# Refining a minibinder against a Sphingomonas 2'-5' RNA ligase family protein

The target was a 2'-5' RNA ligase family protein from Sphingomonas, possibly a single domain of it. Its site spanned strands and loops, with hydrophobic patches among charged side chains. The binder was a helical protein of 74 residues.

Target sequence: MPTEPFHRLFFAVRPAAGVRRAIAGWRDSLGQTKGLVADDQLHLTAWLFDDRQDFPADAAARAQGAIADVPLASFRLVLDRLVGGAGSVVLVPSAVPPGLLALQGALDRALRAGGLQPRCTWDFRPHVTLLHGRHAVERDIPPIDWPVEELLLLDSIVGERRHETVARWPLG

Starting binder: MSDEEVRKLAQKLIELGAADEIFTDEELDIFLQVADVYPFENEPKFSPLGFKYVKKLVEKILKEGNPKFLKYLK

Predicted starting complex, target first:
């Protein structure tokens, strides 16, 4: 198996324990046992780098420098739709909050000004992946109210099913 | 197989829900992660490294002659 692991660096927000339990409850209600996103890996991606064979230390350092003085505000996010299809099942907000758009926009501007580019095939489409796999579903759910108070820079080690925290910032 | 043929096969396996017939549980998990398909889509969004992984996986399985895999080559 030619499975040398590689690195996927990304900015994300992660739910605190109570919100995480609610999200995991929806994941577990689907009845599937394969492809589950682990509790501590549940997240919403705000900005995604290209995959790299080795940890991209220079890009990570540059990213941290680029956003060091950018004011980033906290906001509330409401997950209220469950959507699944051919390759994944996700929770999404039916309306993207202005605070999330502001966070993502500020990140994108600062990172590009720092000479960084997001993965060219990636579009910002707010969602929390519950599992990878086929499951047809589309419905409203009772809203999960998620106060978003922290931004993370994470390294996903693809092939080893783990995330390493590179840096974190409280949102104001 | 050409890159285009690999991409079309990957999309077909996702669309049909057939990847789990072909890949081991570990291979399937990585395949679906690197395909990064949003729920109402079936077109994989491979990075260059993700695609290299998938191409090696497909070539390995083709070389092994798995009958379940061969029925999807049409």
């Amino acid at each position: 198996m030619p499975t040398e692991p590689f690195h996927r660096l990304f900015f994300a927000v992660r739910p605190a324990a109570g919100v995480r339990r609610a999200i995991a409850g929806w994941r577990d209600s689907l009845g599937q046992t394969k492809g589950l996103v682990a509790d501590d890996q549940l997240h919403l991606t705000a900005w995604l780098f290209d995959d790299r064979q080795d940890f991209p230390a220079d890009a990570a350092a540059r990213a941290q420098g680029a956003i060091a003085d950018v004011p980033l505000a906290s906001f509330r996010l409401v997950l209220d739709r469950l959507v699944g299809g051919a390759g994944s099942v996700v929770l999404v907000p039916s309306a993207v909050p202005p605070g999330l758009l502001a966070l993502q926009g500020a990140l994108d501007r600062a990172l590009r000004a720092g000479g960084l580019q997001p993965r060219c095939t990636w579009d910002f489409r707010p969602h929390v992946t519950l599992l990878h796999g086929r499951h047809a579903v589309e419905r409203d759910i009772p809203p999960i109210d998620w106060p978003v108070e922290e931004l993370l820079l994470l390294d996903s080690i693809v092939g080893e099913r783990r995330h390493e925290t590179v840096a974190r910032w409280p949102l104001g | 197989m050409s890159d285009e043929e690999v991409r079309k096969l990957a999309q077909k396996l996702i669309e049909l829900g057939a990847a789990d017939e072909i890949f081991t549980d570990e291979e399937l998990d990585i395949f679906l992660q690197v395909a990064d398909v949003y729920p109402f889509e079936n077109e994989p969004k491979f990075s260059p490294l993700g695609f290299k992984y998938v191409k090696k996986l497909v070539e390995k399985i083709l070389k092994e002659g798995n009958p379940k895999f061969l029925k999807y080559l049409k």

All structures and binding outcomes here are predictions, with no experimental measurements behind them. Each variant was made from, and compared with, the baseline, meaning the best design so far. Residues belong to the binder unless labelled as the target's.

## The central loop and its flanking helices

The first variant combined L16W, P39Y and F46Q. L16 had made a backbone hydrogen bond to target R134, and F46 had grazed target T121. P39 had rested on target V83, G84 and V90, with a backbone bond to target A86. Frankly, the prediction looked like a large step backward. The binder shifted, W16 and Y39 found no steady partners, and V37 and Y38 lost their contacts. Tyrosine may have been too bulky for the proline's seat.

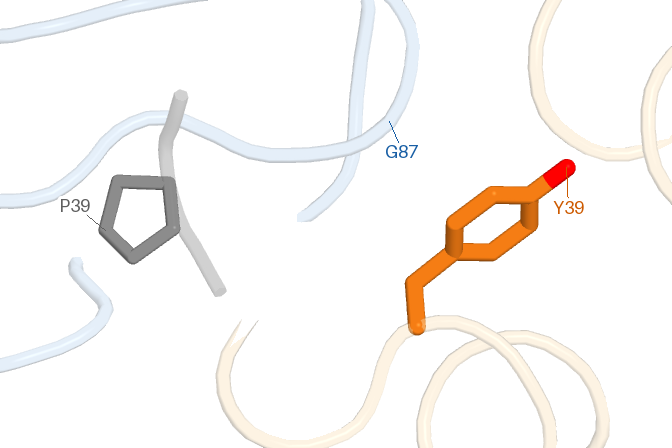
P39Y near target G87, with the old binder laid onto the new pose; the old side chain is gray, the new one orange and target residues blue. In every panel, a dashed line is a polar contact in that particular model; the description keeps to bonds found in a majority of the models.

G17A and D29N altered a glycine that skimmed target R134 and an aspartate that formed a salt bridge with target R161. The computed call was weaker binding. The pose moved, and N29 merely lay against the arginine. Either the lost charge or the added methyl at 17 could have been responsible.

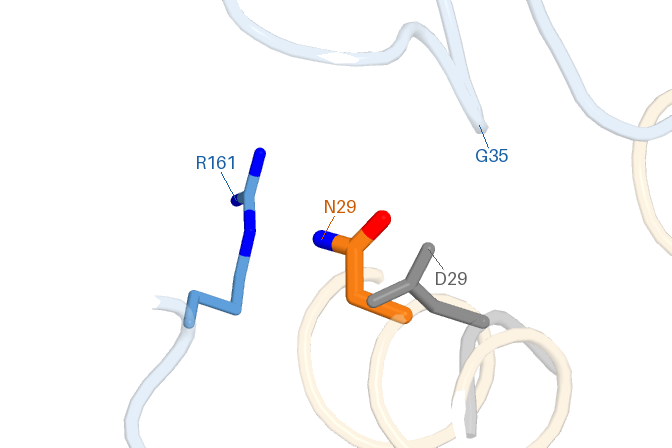
D29N beside target G35 and R161.

Next came E15Q, S47K and L49R. E15 had brushed target R134, S47 had hydrogen-bonded to target D51, and L49 had nestled among target F6, D51, R52 and Q53. The complex was predicted to be far weaker than the baseline's. No reliable pose emerged, leaving no contacts to interpret, though placing charge against an aromatic patch was plausibly costly.

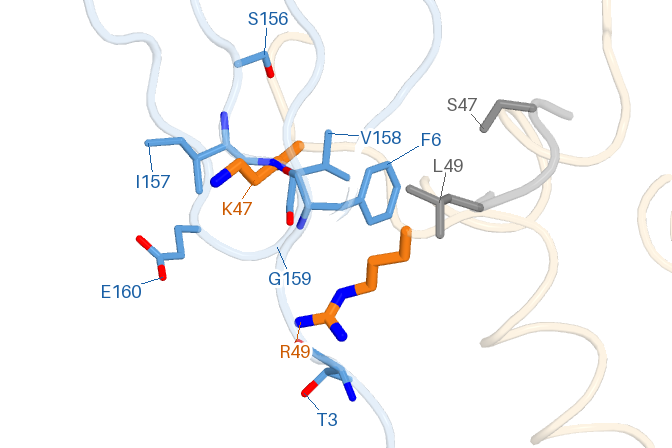
L49R and S47K laid onto the earlier design's pose, with target T3, F6 and S156 through E160.

I14V, D29E and E43F changed a contact with target A86, the bridge to target R161 and a residue with no steady partner, respectively. With these included, the binder was expected to underperform the baseline. E29 kept the bridge and reached the backbone of target G35, but V14 scarcely met target A86 and F43 stayed unengaged. The shortened side chain at 14 was one possible cause.

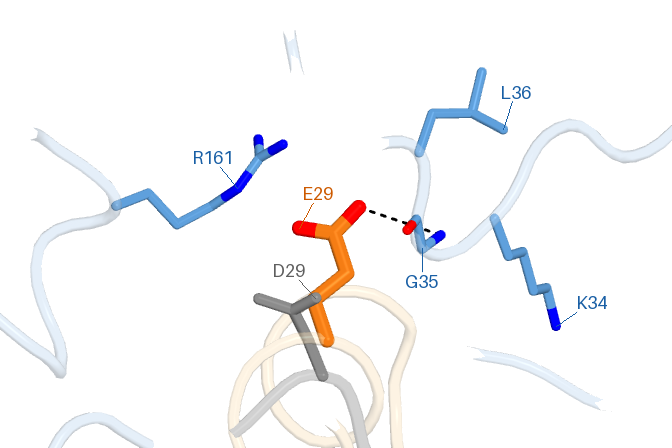
D29E with target K34, G35, L36 and R161.

Y38F, F46I and Y53E affected the aromatic residues lying on target R125 and H127, near target T121, and on target M1 and T3, respectively. The result was modelled as a looser binder. F38 kept its partners, I46 had none, and E53 moved against target F6. Carboxylates generally suit aromatic faces poorly, which may have contributed.

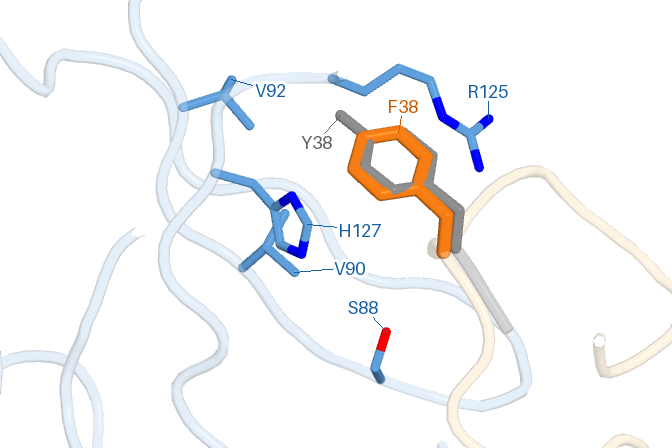
Y38F among target S88, V90, V92, R125 and H127.

L16A and F40Y changed the residue whose backbone bonded to target R134 and the ring resting on target V83 and E138. Given these, the model expected essentially unaltered binding. The backbone of E15 took over the bond, while Y40 lost steady contact, suggesting that ring packing at 40 mattered little.

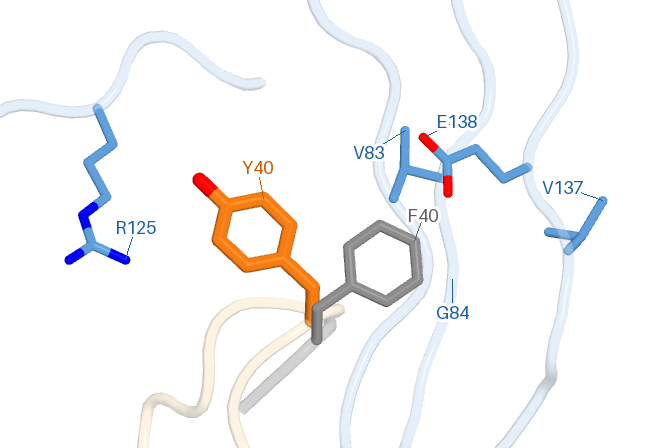
F40Y near target V83, G84, R125, V137 and E138.

P39A, E41Y and F46Y replaced the proline on the target's V83 patch, a glutamate paired with target R125, and the ring near target T121. This mutant looked like a step backward in the prediction. Y46 gained target C120 and T121, but the pose shifted and positions 37, 38, 39 and 41 came away. As with P39Y, the proline's fit may have been missed, though a salt bridge also went.

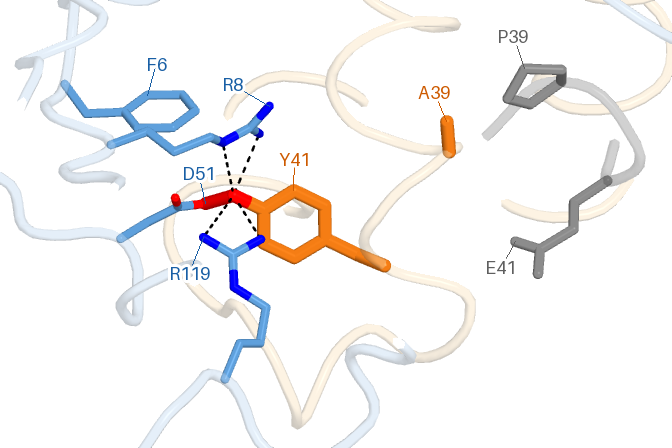
P39A and E41Y with target F6, R8, D51 and R119, the old binder laid onto the new pose.

## Helix 3 and the loop that follows

V34G and F40Q removed side chains that had leaned on target F6 and on target V83 and E138, respectively. The computed call was tighter binding, and both were carried into the baseline. Q40 stayed on target V83 and hydrogen-bonded to target E138, while the backbones of D20 and F23 bonded to target K34. D29 lost its salt bridge. An amide probably suited the acidic neighbor, and losing the valine may have let helix 3 resettle, but the effects were not separated.

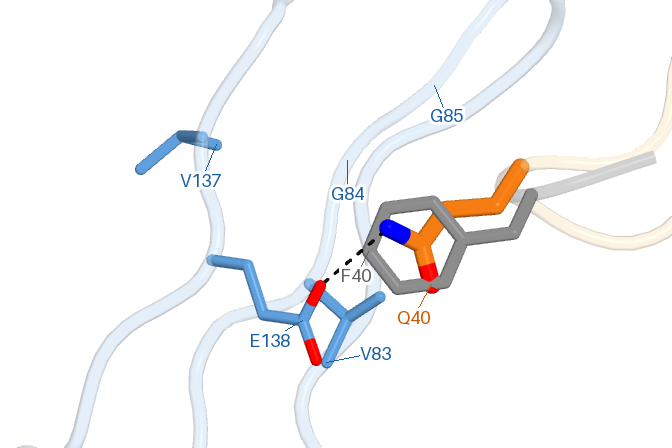
F40Q beside target V83, G84, G85, V137 and E138.

D29E, L32N and Q40D followed. D29 had bonded to the backbone of target G159 and R161, L32 had touched target H132, and Q40 had held target V83 and E138. The complex was predicted to be tighter, and all three entered the baseline. E29 extended to target V158 and the backbone of target E160, N32 kept the histidine contact, and D40 paired with target R125. Longer reach and matched charge were plausible gains. D29E had appeared in a weaker variant earlier, so context probably mattered.

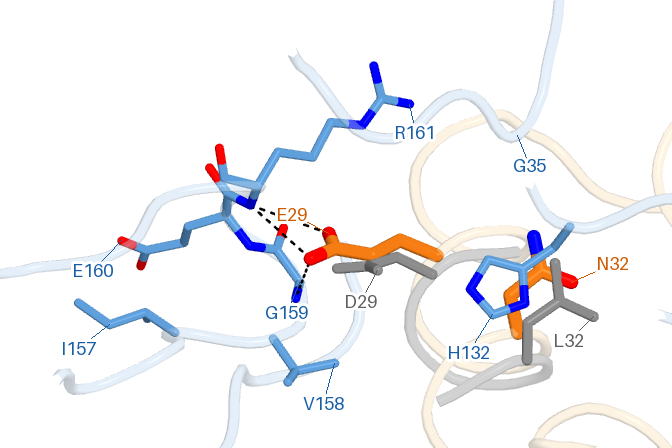
D29E and L32N with target G35, H132 and I157 through R161.

## Helix 4 and the patch around target F6

G17V and L49I changed the glycine near target R134 and the leucine on target F6, D51, R52 and Q53. With both present, the binder was expected to fall short of the baseline. I49 no longer reached target Q53, V17 had no steady partner, and I14 left target A86. Both mutations introduced branching near the backbone, and either might have disturbed the fit.

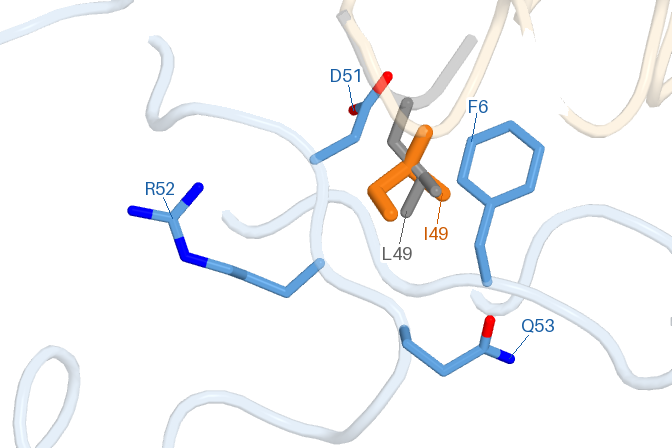
L49I against target F6, D51, R52 and Q53.

E29F and L49N replaced the glutamate bonded to the target's G159–R161 backbone and the same leucine. The resulting binder was modelled as far looser. F29 lay on target G35, L36, H132 and R161 without those hydrogen bonds, and N49 kept only target D51. Swapping polar and hydrophobic character probably mismatched both sites.

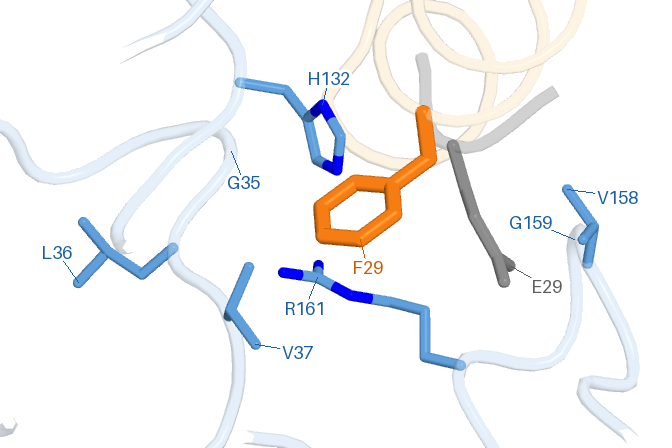
E29F among target G35, L36, V37, H132, V158, G159 and R161.

L49I then came with D25E, which lengthened an aspartate that bridged to target K34 and made a backbone bond to target R161. For this pair, the model expected much the same binding. E25 moved its salt bridge to target R161, and I49 retained target F6, D51 and R52. Trading one basic partner for another while keeping the hydrophobic contact seemed to cost little.

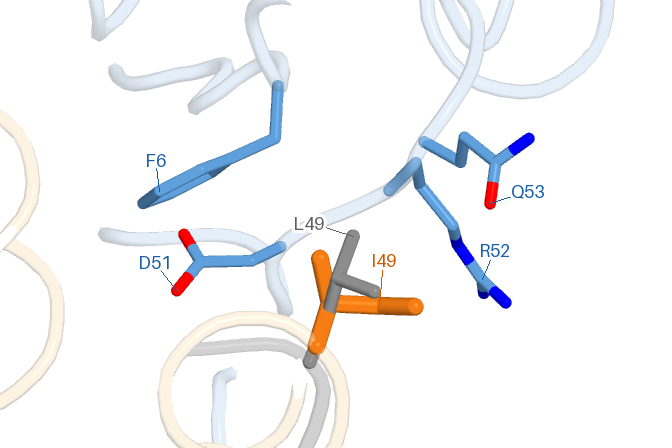
L49I with target F6, D51, R52 and Q53.

Another variant combined D25E and L49I with G17V, again at the glycine skirting target R134. The prediction looked like a step backward. Only G17V distinguished it from the preceding variant, so the loss pointed to that mutation. V17 touched target R134, but I14 again left target A86. Glycine may have allowed a turn that larger residues strained, which would also fit G17A.

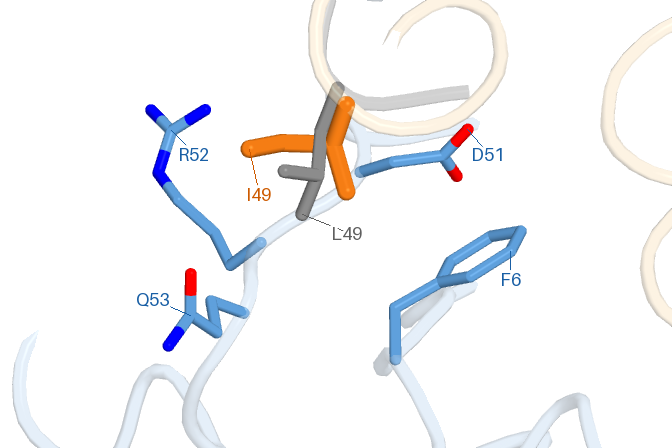
L49I and the surrounding target F6, D51, R52 and Q53.

## Charged and aromatic contacts across the site

L16K, D25E and I61A changed a marginal contact with target R134, the bridge to target K34 and a residue without steady contact. The computed call was no real difference. E25 again paired with target R161, while K16 and A61 stayed peripheral, probably explaining the tolerance.

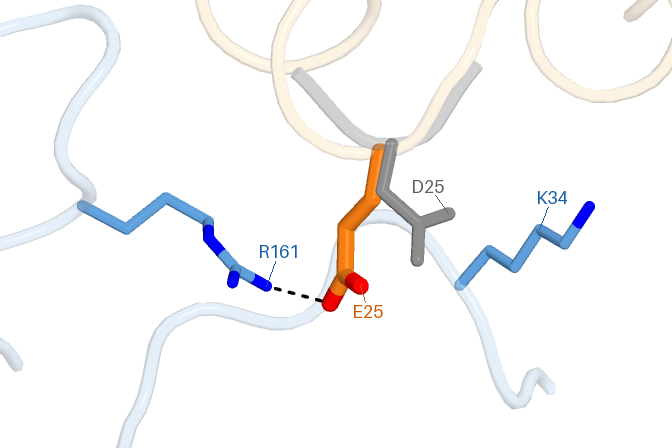
D25E with target K34 and R161.

P39L, D40W and S47N altered the proline on target V83, G84 and V90, the bridge to target R125, and the serine on target D51 and R119. The complex was predicted to be weaker. L39 kept the proline's partners, N47 still bonded to target D51, and W40 lay on target V90, R125 and H127. That packing apparently did not repay the lost charge pair or the proline's rigidity.

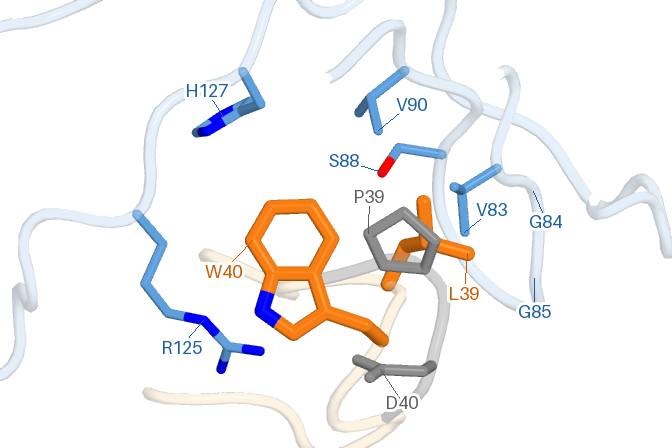
P39L and D40W among target V83, G84, G85, S88, V90, R125 and H127.

E26M, Q33E and Y53F came next. E26 had grazed target R161, Q33 had hydrogen-bonded to target R8, and Y53 had bonded to target Q53 and the backbone of target E4 and P5. This binder was expected to underperform the baseline. M26 gained packing and E33 formed a salt bridge with target R8, but F53 made none of the tyrosine's hydrogen bonds. The missing hydroxyl may have outweighed the gains.

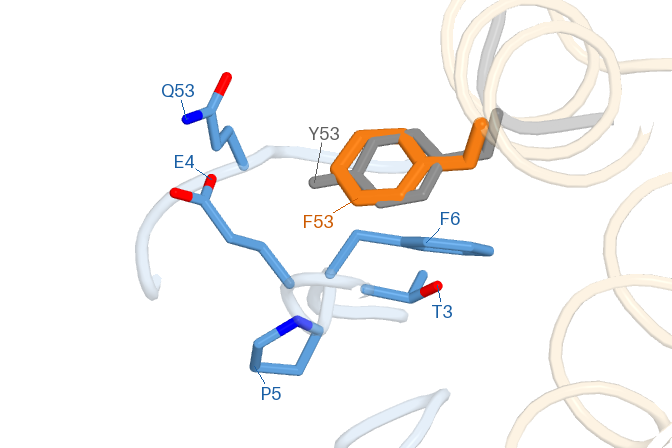
Y53F with target T3, E4, P5, F6 and Q53.

D25E, L49E and K60N changed the bridge to target K34, the leucine on target F6 and a faint contact with target M1. The outcome was modelled as looser binding. N60 settled on target M1 and E25 made no salt bridge, while E49 left target F6 and sat against the acidic target D51. As with arginine and asparagine, losing hydrophobic character at 49 was a likely cause.

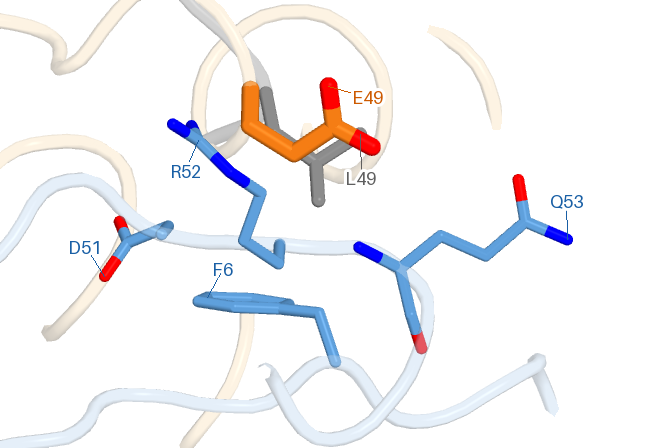
L49E beside target F6, D51, R52 and Q53.

D25E and N42K altered the bridge to target K34 and a loop residue with no steady partner. Given these, the model expected about the same binding. E25 paired with target R161 and K42 stayed unengaged, again suggesting that either acid served at 25.

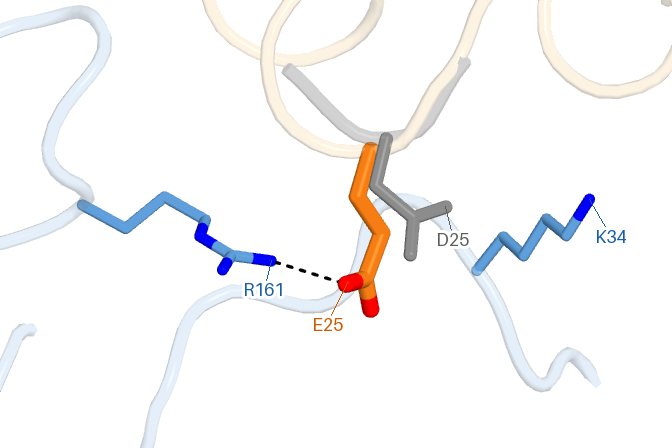
D25E near target K34 and R161.

## The interface as a whole

The best design carried D29E, L32N, V34G and F40D, the last by way of glutamine. It had a confidently modelled interface and was predicted to bind far better than the start.

Final binder: MSDEEVRKLAQKLIELGAADEIFTDEELEIFNQGADVYPDENEPKFSPLGFKYVKKLVEKILKEGNPKFLKYLK

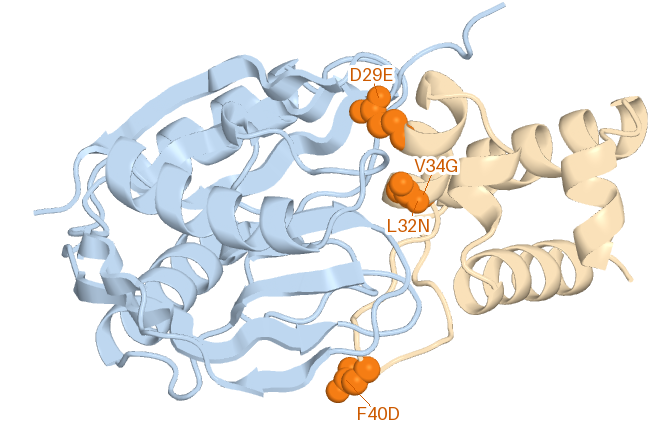
The final complex, with the target pale blue, the binder pale orange and side chains differing from the start as orange spheres.

The predictions favored a central loop with P39 on target V83, G84 and V90, Y38 on target R125 and H127, and acids at 40 and 41 facing target R125. In helix 3, they favored either acid at 25, glutamate at 29 for the target's G159–R161 backbone, and Q33 at target R8, alongside N32 and G34. Helix 4 did best with leucine or isoleucine at 49 on target F6, and tyrosine at 53 for both packing and hydrogen bonds. Most of these preferences were inferred from combined mutations.

The predictions argued against valine in place of G17, replacing P39, polar or charged residues at 49, and trading the interface's hydrogen bonds or salt bridges for hydrophobic bulk.